The target was the regulatory protein RecX from an Acidobacteriota bacterium.

Target sequence: MEPATTHLYTRALGLLARRNHTRFELRRKLLTRGTSQAAEEVLDRLEEQGLINDQACALQRAMDRRQRGLWGDRRITQDLKRLGIDARMIPGVLEQVNNEKEEADSLREAVQSWVRKAGTPGVAPQLKKLYDHCVRLGYAPEQVRGQLEPYFQQVEWP

Starting binder sequence: SEEEEEELLEAVLKVIINQFKRAYKQIKSRGGNSKKTKYKLKEAAIKYVDQAFSIAKEFKEEQ

Structure prediction before any mutation:
């Protein structure tokens, strides 16, 4: 390898030692230090070595967001796109995530966790807070309404 | 130099080890001690070993 390429490769290894990166994330950081040509050569070598892998990185991140964050598919999709994951890859990643923890089960857990901490919503404003929380986590409004149906029937409306 | 190449190999192996540690933690947090979890951990360990071996060969061939 050329000396300039070796310096970029060494920097990339330092970044990867701290956390996984998508190709897009790593490219952005390498371009602050080298030419586009040198950066692409480093990225190609890292990919050939298996030290970067967008599919693996996307799956690991999406699974973490689902399992630890209880994120819905919509928020996971936006997060992966922000990291430069090819949109064509995302449906397959979500399928694998849902095979391990289905979106409906994740939403149910998120509702249960909120109720444990904030209490059963007794009035409309409290139910709206729970609804907004779930939508913010990335669940579709109709899916959230479906799971919150029992609470809609129980709360005191003004 | 040979010393520089050894430092580079060590850096690559550190990345591989850290990537395995991250995968291990994620797999463990999902399933605990189930048979499926143990199988996935074995799979990850084999992948780590294969990757490290392949890269070490690459550095040896460059000498």
């Amino acid at each position: 390898m050329e000396p300039a390429t070796t310096h970029l490769y060494t920097r990339a290894l330092g970044l990867l030692a701290r956390r996984n990166h998508t190709r897009f994330e790593l490219r952005r950081k390498l371009l602050t230090r080298g030419t586009s040509q040198a950066a692409e050569e480093v990225l190609d070598r890292l990919e050939e070595q298996g030290l970067i892998n967008d599919q693996a990185c996307a799956l690991q991140r999406a699974m973490d967001r689902r399992q630890r964050g209880l994120w819905g598919d919509r928020r996971i999709t936006q997060d992966l796109k922000r990291l430069g994951i090819d949109a064509r890859m995302i449906p397959g990643v979500l399928e694998q995530v849902n095979n391990e923890k289905e979106e409906a089960d994740s939403l149910r857990e998120a509702v249960q966790s909120w109720v444990r901490k904030a209490g059963t919503p007794g009035v409309a404003p409290q139910l709206k807070k729970l609804y907004d929380h779930c939508v913010r986590l990335g669940y579709a409004p109709e899916q959230v309404r479906g799971q919150l149906e029992p609470y809609f029937q129980q709360v005191e409306w003004p | 130099s040979e010393e520089e190449e050894e430092e580079l190999l060590e850096a690559v192996l550190k990345v591989i080890i850290n990537q395995f540690k991250r995968a291990y933690k994620q797999i463990k947090s999902r399933g605990g001690n189930s048979k499926k979890t143990k199988y996935k951990l074995k799979e990850a360990a084999i992948k780590y070993v294969d990757q490290a071996f392949s890269i070490a060969k690459e550095f040896k061939e460059e000498q």

All structures and binding outcomes described here were computed, and none was measured experimentally.

The first mutant was S34K+K35E+E62L, in the binder's second helix. S34 and K35 had no lasting target contacts, while E62 formed a salt bridge with target R45. The combination was predicted to be harmless, and the starting design remained the running best. None of the new side chains engaged the target, so that salt bridge appeared dispensable.

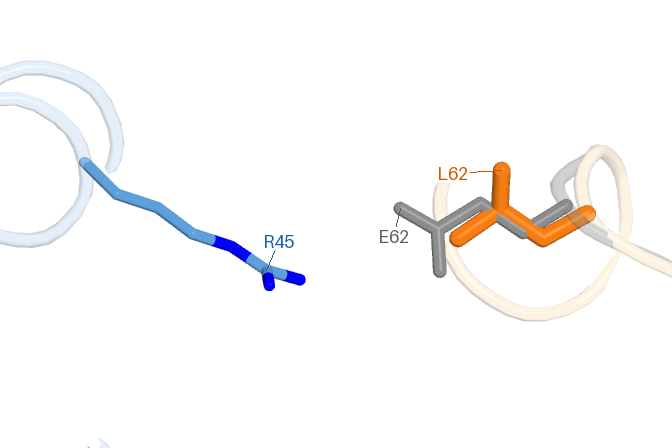
E62L beside target R45, with the old side chain in gray, the new one in orange and the target in blue. Only one of the repeated predictions is pictured each time, with dashes for its possible hydrogen bonds; only those that persist from model to model count as bonds in the text.

V12F+R22L altered the binder's first helix. V12 had packed against target Y9 and L13, while R22 had hydrogen-bonded to target N20 and the backbone of L16, A17 and R18, and rested against R19. Predicted affinity decreased sharply. F12 touched target L13 and L51, and L22 reached only target Q60. A leucine side chain cannot donate hydrogen bonds, a likely cause, although the bulky phenylalanine may have contributed.

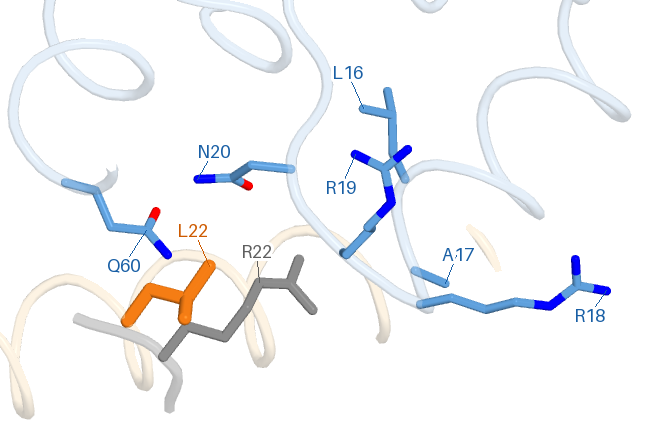
R22L with target L16, A17, R18, R19, N20 and Q60.

In V15L+I16F, the original V15 had lain against target L13, L16 and A17, and I16 against target L51. This mutant came out far behind in the prediction. The binder shifted: L15 met target L16, A17 and L51, F16 found no stable partner, and binder Q19 lost its hydrogen bond to the target L51 backbone. The hydrophobic patch probably could not accommodate both larger side chains.

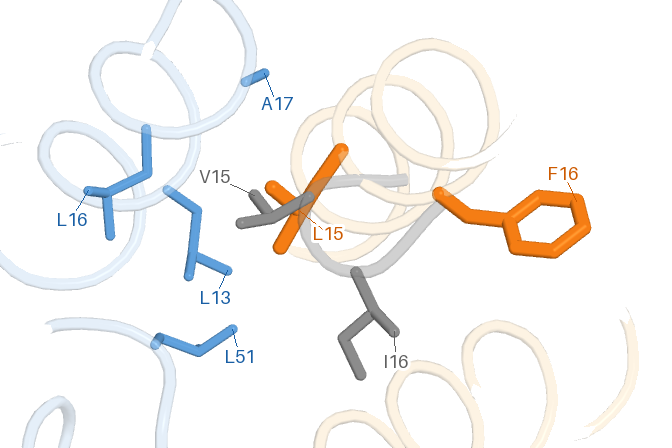
V15L+I16F with target L13, L16, A17 and L51.

L8P+S29P+R30D changed both ends of the first helix. L8 had packed on target Y9, S29 had grazed target Q67, and R30 had leaned on target M63 and Q67. Predicted affinity was about unchanged. P8 only brushed target L13, and P29 and D30 made no persistent contact. The original contacts seemed expendable, though new packing between binder V12 and target L51 may have compensated.

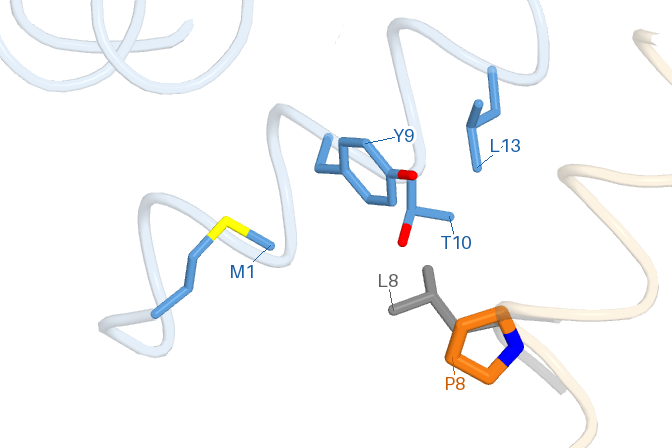
L8P with target M1, Y9, T10 and L13.

Next came L8M+N18T+Q19A. Binder L8 had touched target Y9, and N18 and Q19 had hydrogen-bonded to the target backbone at A17 and L51, respectively. The calculation disfavored this mutant. M8 and T18 preserved their predecessors' contacts, but A19 made none, and binder R22 lost its backbone hydrogen bonds. Q19 may have helped hold the helix where R22 could reach its partners.

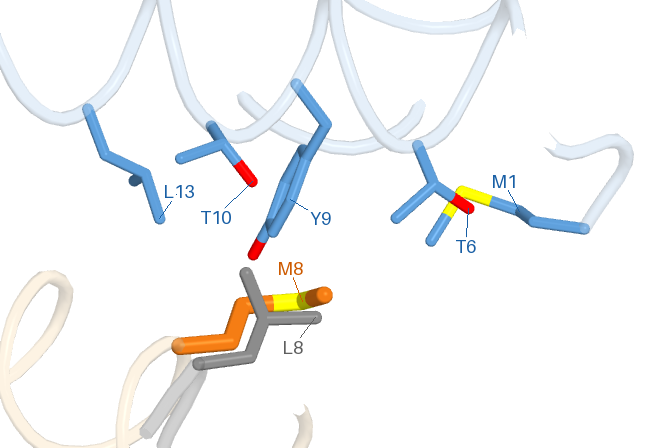
L8M with target M1, T6, Y9, T10 and L13.

L8Y+K36Y+Q51H replaced the binder's leucine against target Y9, a lysine paired with target E100, and a glutamine bonded to the backbone of target Q49 and G50. These substitutions were expected to hurt. Y8 hydrogen-bonded to target Y9 and Q49, Y36 to E100, and H51 to the Q49 backbone. However, both binder K36 and K40 had lost their salt bridges to E100, and neutral hydrogen bonds may have been a poor exchange for charge pairing.

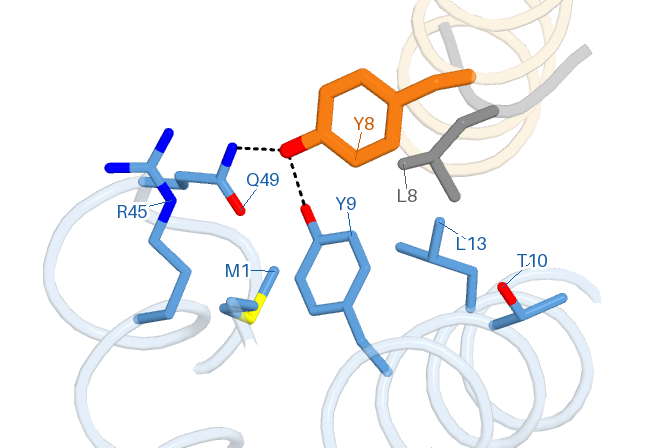
L8Y with target M1, Y9, T10, L13, R45 and Q49.

V15M+R22E+Q26I ran along the first helix. V15 had packed on target L13, L16 and A17, R22 had engaged the target from L16 to N20, and Q26 had contacted target Q60 and M63. The mutant was predicted to be very harmful. Its placement was too uncertain to assign contacts. Glutamate would be poorly suited to the backbone carbonyl oxygens that arginine presumably bound, though its effect was not isolated.

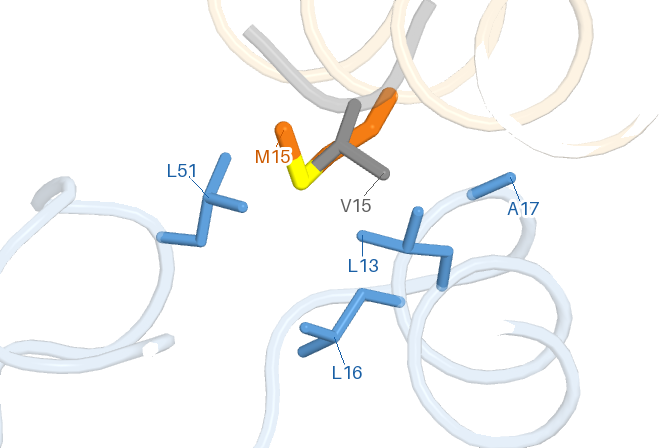
V15M with target L13, L16, A17 and L51.

A23Q+R30Y+G32Y involved the first helix and the following loop. Of the old residues, only R30 had consistently touched the target, at M63 and Q67. This mutant came out ahead in the prediction and became the running best, carrying all three substitutions forward. Q23 skimmed target Q60, Y30 packed on target M63, Q67 and R68, and Y32 hydrogen-bonded to target E100. A broad ring and a new hydroxyl plausibly extended the interface, but their contributions could not be separated.

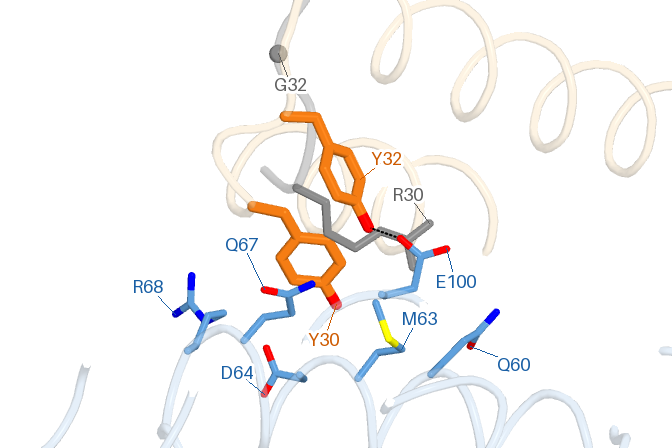
R30Y+G32Y with target Q60, M63, D64, Q67, R68 and E100.

On that background, N18Y+K36L replaced the asparagine bonded to the target A17 backbone and the lysine paired with target E100. Predicted affinity decreased. Y18 spread over target A17, R18 and R19, while binder R22 lost its bonds to the backbone of target L16 and A17. L36 had no partner. Crowding of R22 by the ring, loss of the salt bridge, or both could have been responsible.

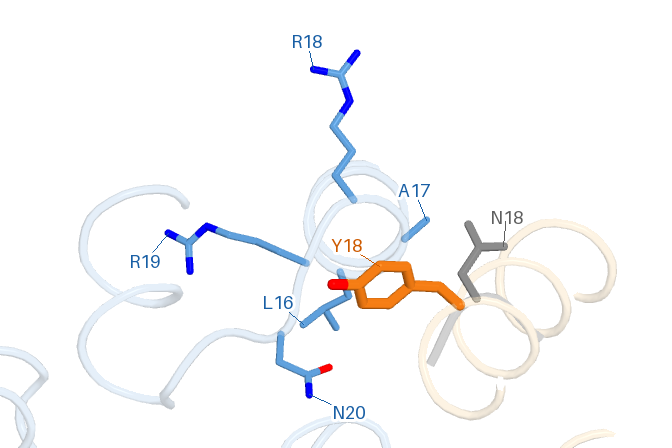
N18Y with target L16, A17, R18, R19 and N20.

In L8F+R22L+S29T, the outgoing L8 had touched target Y9, R22 had bound the L16 to N20 stretch, and S29 had just reached target R68. The calculation strongly disfavored the mutant, and no reliable binding arrangement emerged. R22L had now appeared in two heavy predicted losses with different companions, which pointed toward the missing arginine.

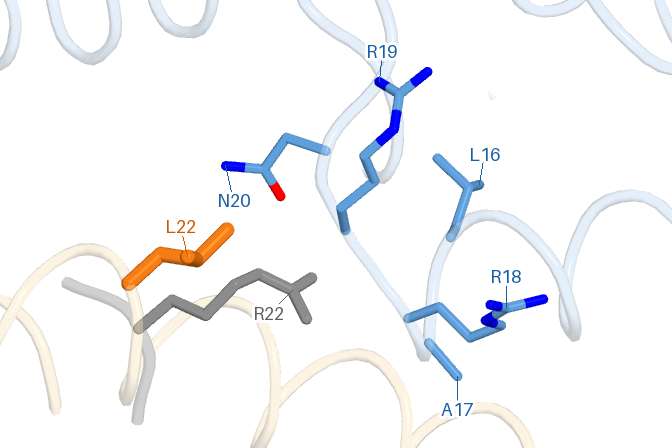
R22L overlaid on the running best's pose, with target L16, A17, R18, R19 and N20.

R22K+Q26N was chemically conservative. Binder R22 had held its hydrogen-bond network, and Q26 had bonded to the target Q60 backbone. The pair was expected to hurt. K22 and N26 only grazed target Q60, with N26 also near D64, and binder Y32 lost its bond to target E100. Positive charge alone was apparently insufficient: lysine lacks the flat guanidinium group that lets arginine bridge several acceptors.

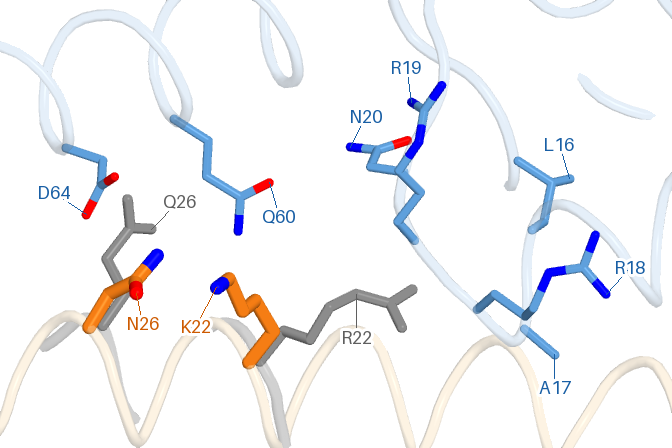
R22K+Q26N with target L16, A17, R18, R19, N20, Q60 and D64.

V12A+A56V changed one residue in each helix. V12 had packed against target Y9 and L13, while A56 had no regular target contact. The pair was predicted to be helpful, and both substitutions entered the running best. A12 retained L13, V56 stayed off the target, and binder V15 and I55 gained packing on target L51. The smaller residue may have let the helices settle closer, although V56 could have acted through the binder's own fold.

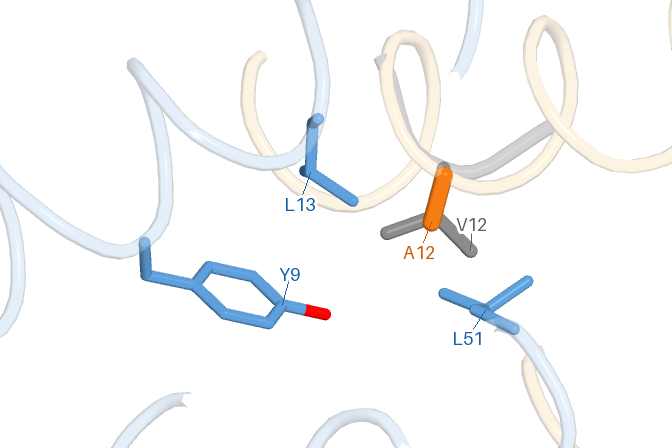
V12A with target Y9, L13 and L51.

Of the residues replaced in S1G+N18A+L41I, only N18 had engaged the target, through the A17 backbone. The mutant came out level in the prediction and was not kept. A18 packed against target A17, while G1 and I41 remained uninvolved. A small nonpolar contact seemed an adequate substitute for the hydrogen bond.

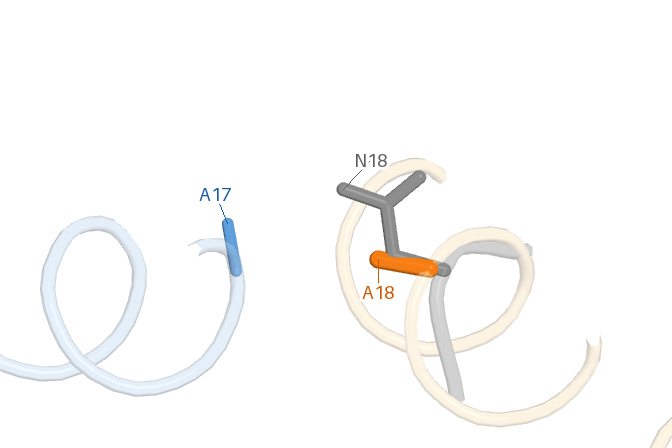
N18A beside target A17.

A11G+N18A combined the same substitution with removal of the methyl group that had touched target L13. This too was predicted to be harmless, leaving the running best unchanged. A18 again met target A17, G11 scarcely reached L13, and binder A12 lost its L13 contact. Fresh packing of binder L8 on target T6 may have offset those losses.

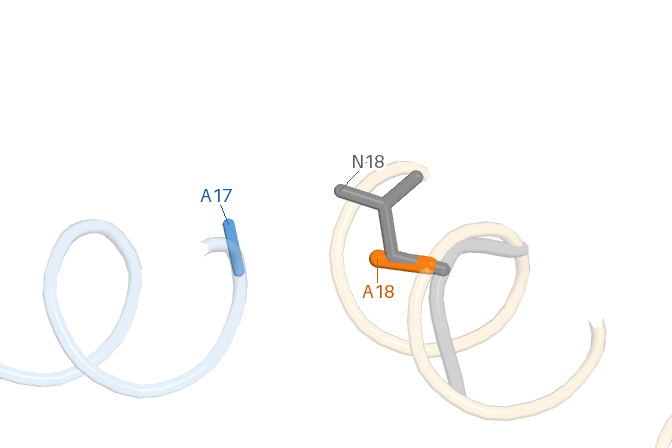
N18A from A11G+N18A, beside target A17.

L8A+R22K replaced the leucine on target Y9 and the arginine bound along target L16 to N20. Predicted affinity decreased greatly. A8 made only glancing contact with target Y9 and L13, and K22 with target R19. Since a mutant carrying proline at position 8 had been tolerated, the loss of arginine's hydrogen bonds was the likelier cause.

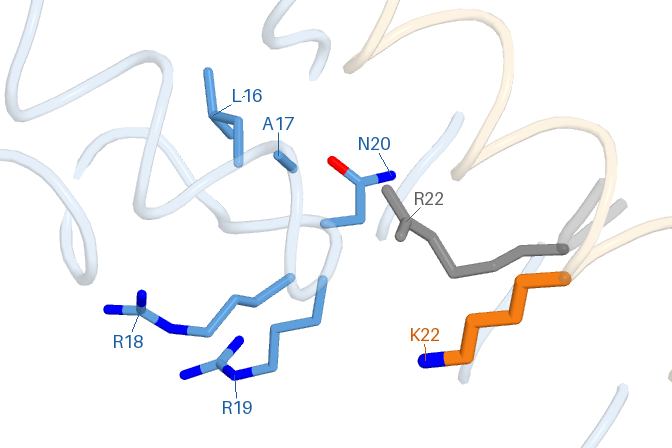
R22K with target L16, A17, R18, R19 and N20.

In L8M+Q51K+I55P, binder L8 had contacted target Y9, Q51 the backbone of target Q49 and G50, and I55 target Q49 and L51. The mutant came out well behind in the prediction. M8 packed on target T6 and Y9, and K51 held only G50. P55 lost contact, and binder E58 lost its bonds to target R45 and Q49. Proline, lacking a backbone NH, probably distorted the second helix.

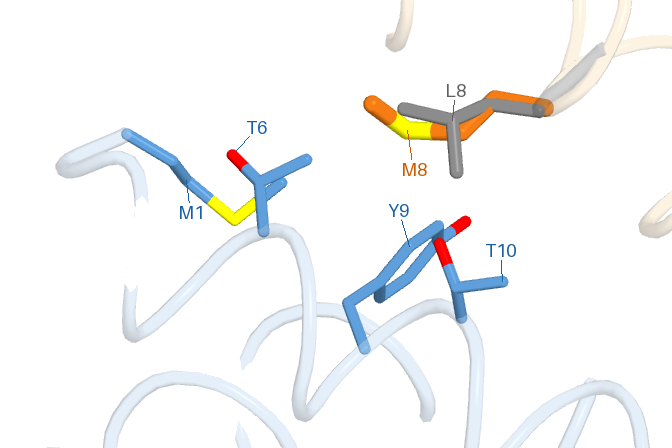
L8M with target M1, T6, Y9 and T10.

A12L+Q23M replaced the alanine against target L13 and the glutamine that skimmed target Q60. The calculation disfavored it. L12 kept L13 and M23 packed on Q60, but binder V15 and I55 both lost target L51. This reversed the contacts gained with V12A+A56V, suggesting that bulk at position 12 held the binder away from L51.

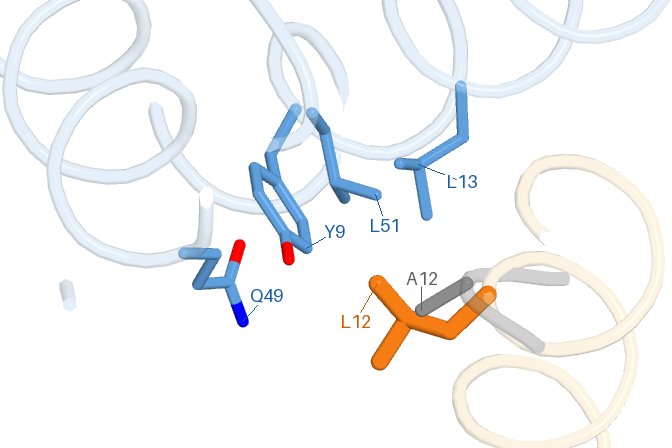
A12L with target Y9, L13, Q49 and L51.

The best design overall carried V12A+A23Q+R30Y+G32Y+A56V. It came out ahead of the starting design in the prediction, with a confidently modelled interface.

Final binder sequence: SEEEEEELLEAALKVIINQFKRQYKQIKSYGYNSKKTKYKLKEAAIKYVDQAFSIVKEFKEEQ

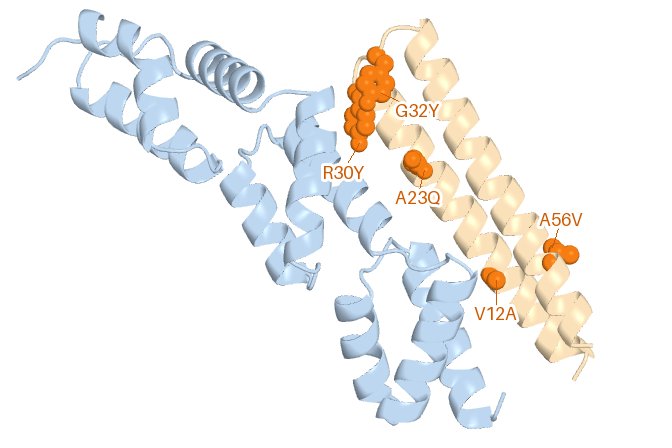
The final complex, with the target in pale blue, the binder in pale orange and side chains that differ from the start as orange spheres.

The predictions most consistently favored arginine at binder position 22, hydrogen-bonding to target N20 and the backbone of L16, A17 and R18. Every mutant that replaced it fell behind, even with lysine, although each also carried other substitutions. At the hydrophobic patch around target L13 and L51, they favored modest side chains: alanine at binder position 12, valine at 15, and isoleucine at 16 and 55. Glutamines at binder positions 19 and 51 supplied hydrogen bonds to the target backbone from Q49 to L51.

Further along, the favored design placed binder Y30 against target M63 and Q67, and offered target E100 both a hydroxyl from Y32 and a positive charge from K36. Binder positions 8, 11 and 62 appeared more forgiving, and position 18 accepted alanine. The predictions argued against added bulk at 12, 15, 16 or 18, removal of the charge at 36, and proline at 55 within the second helix.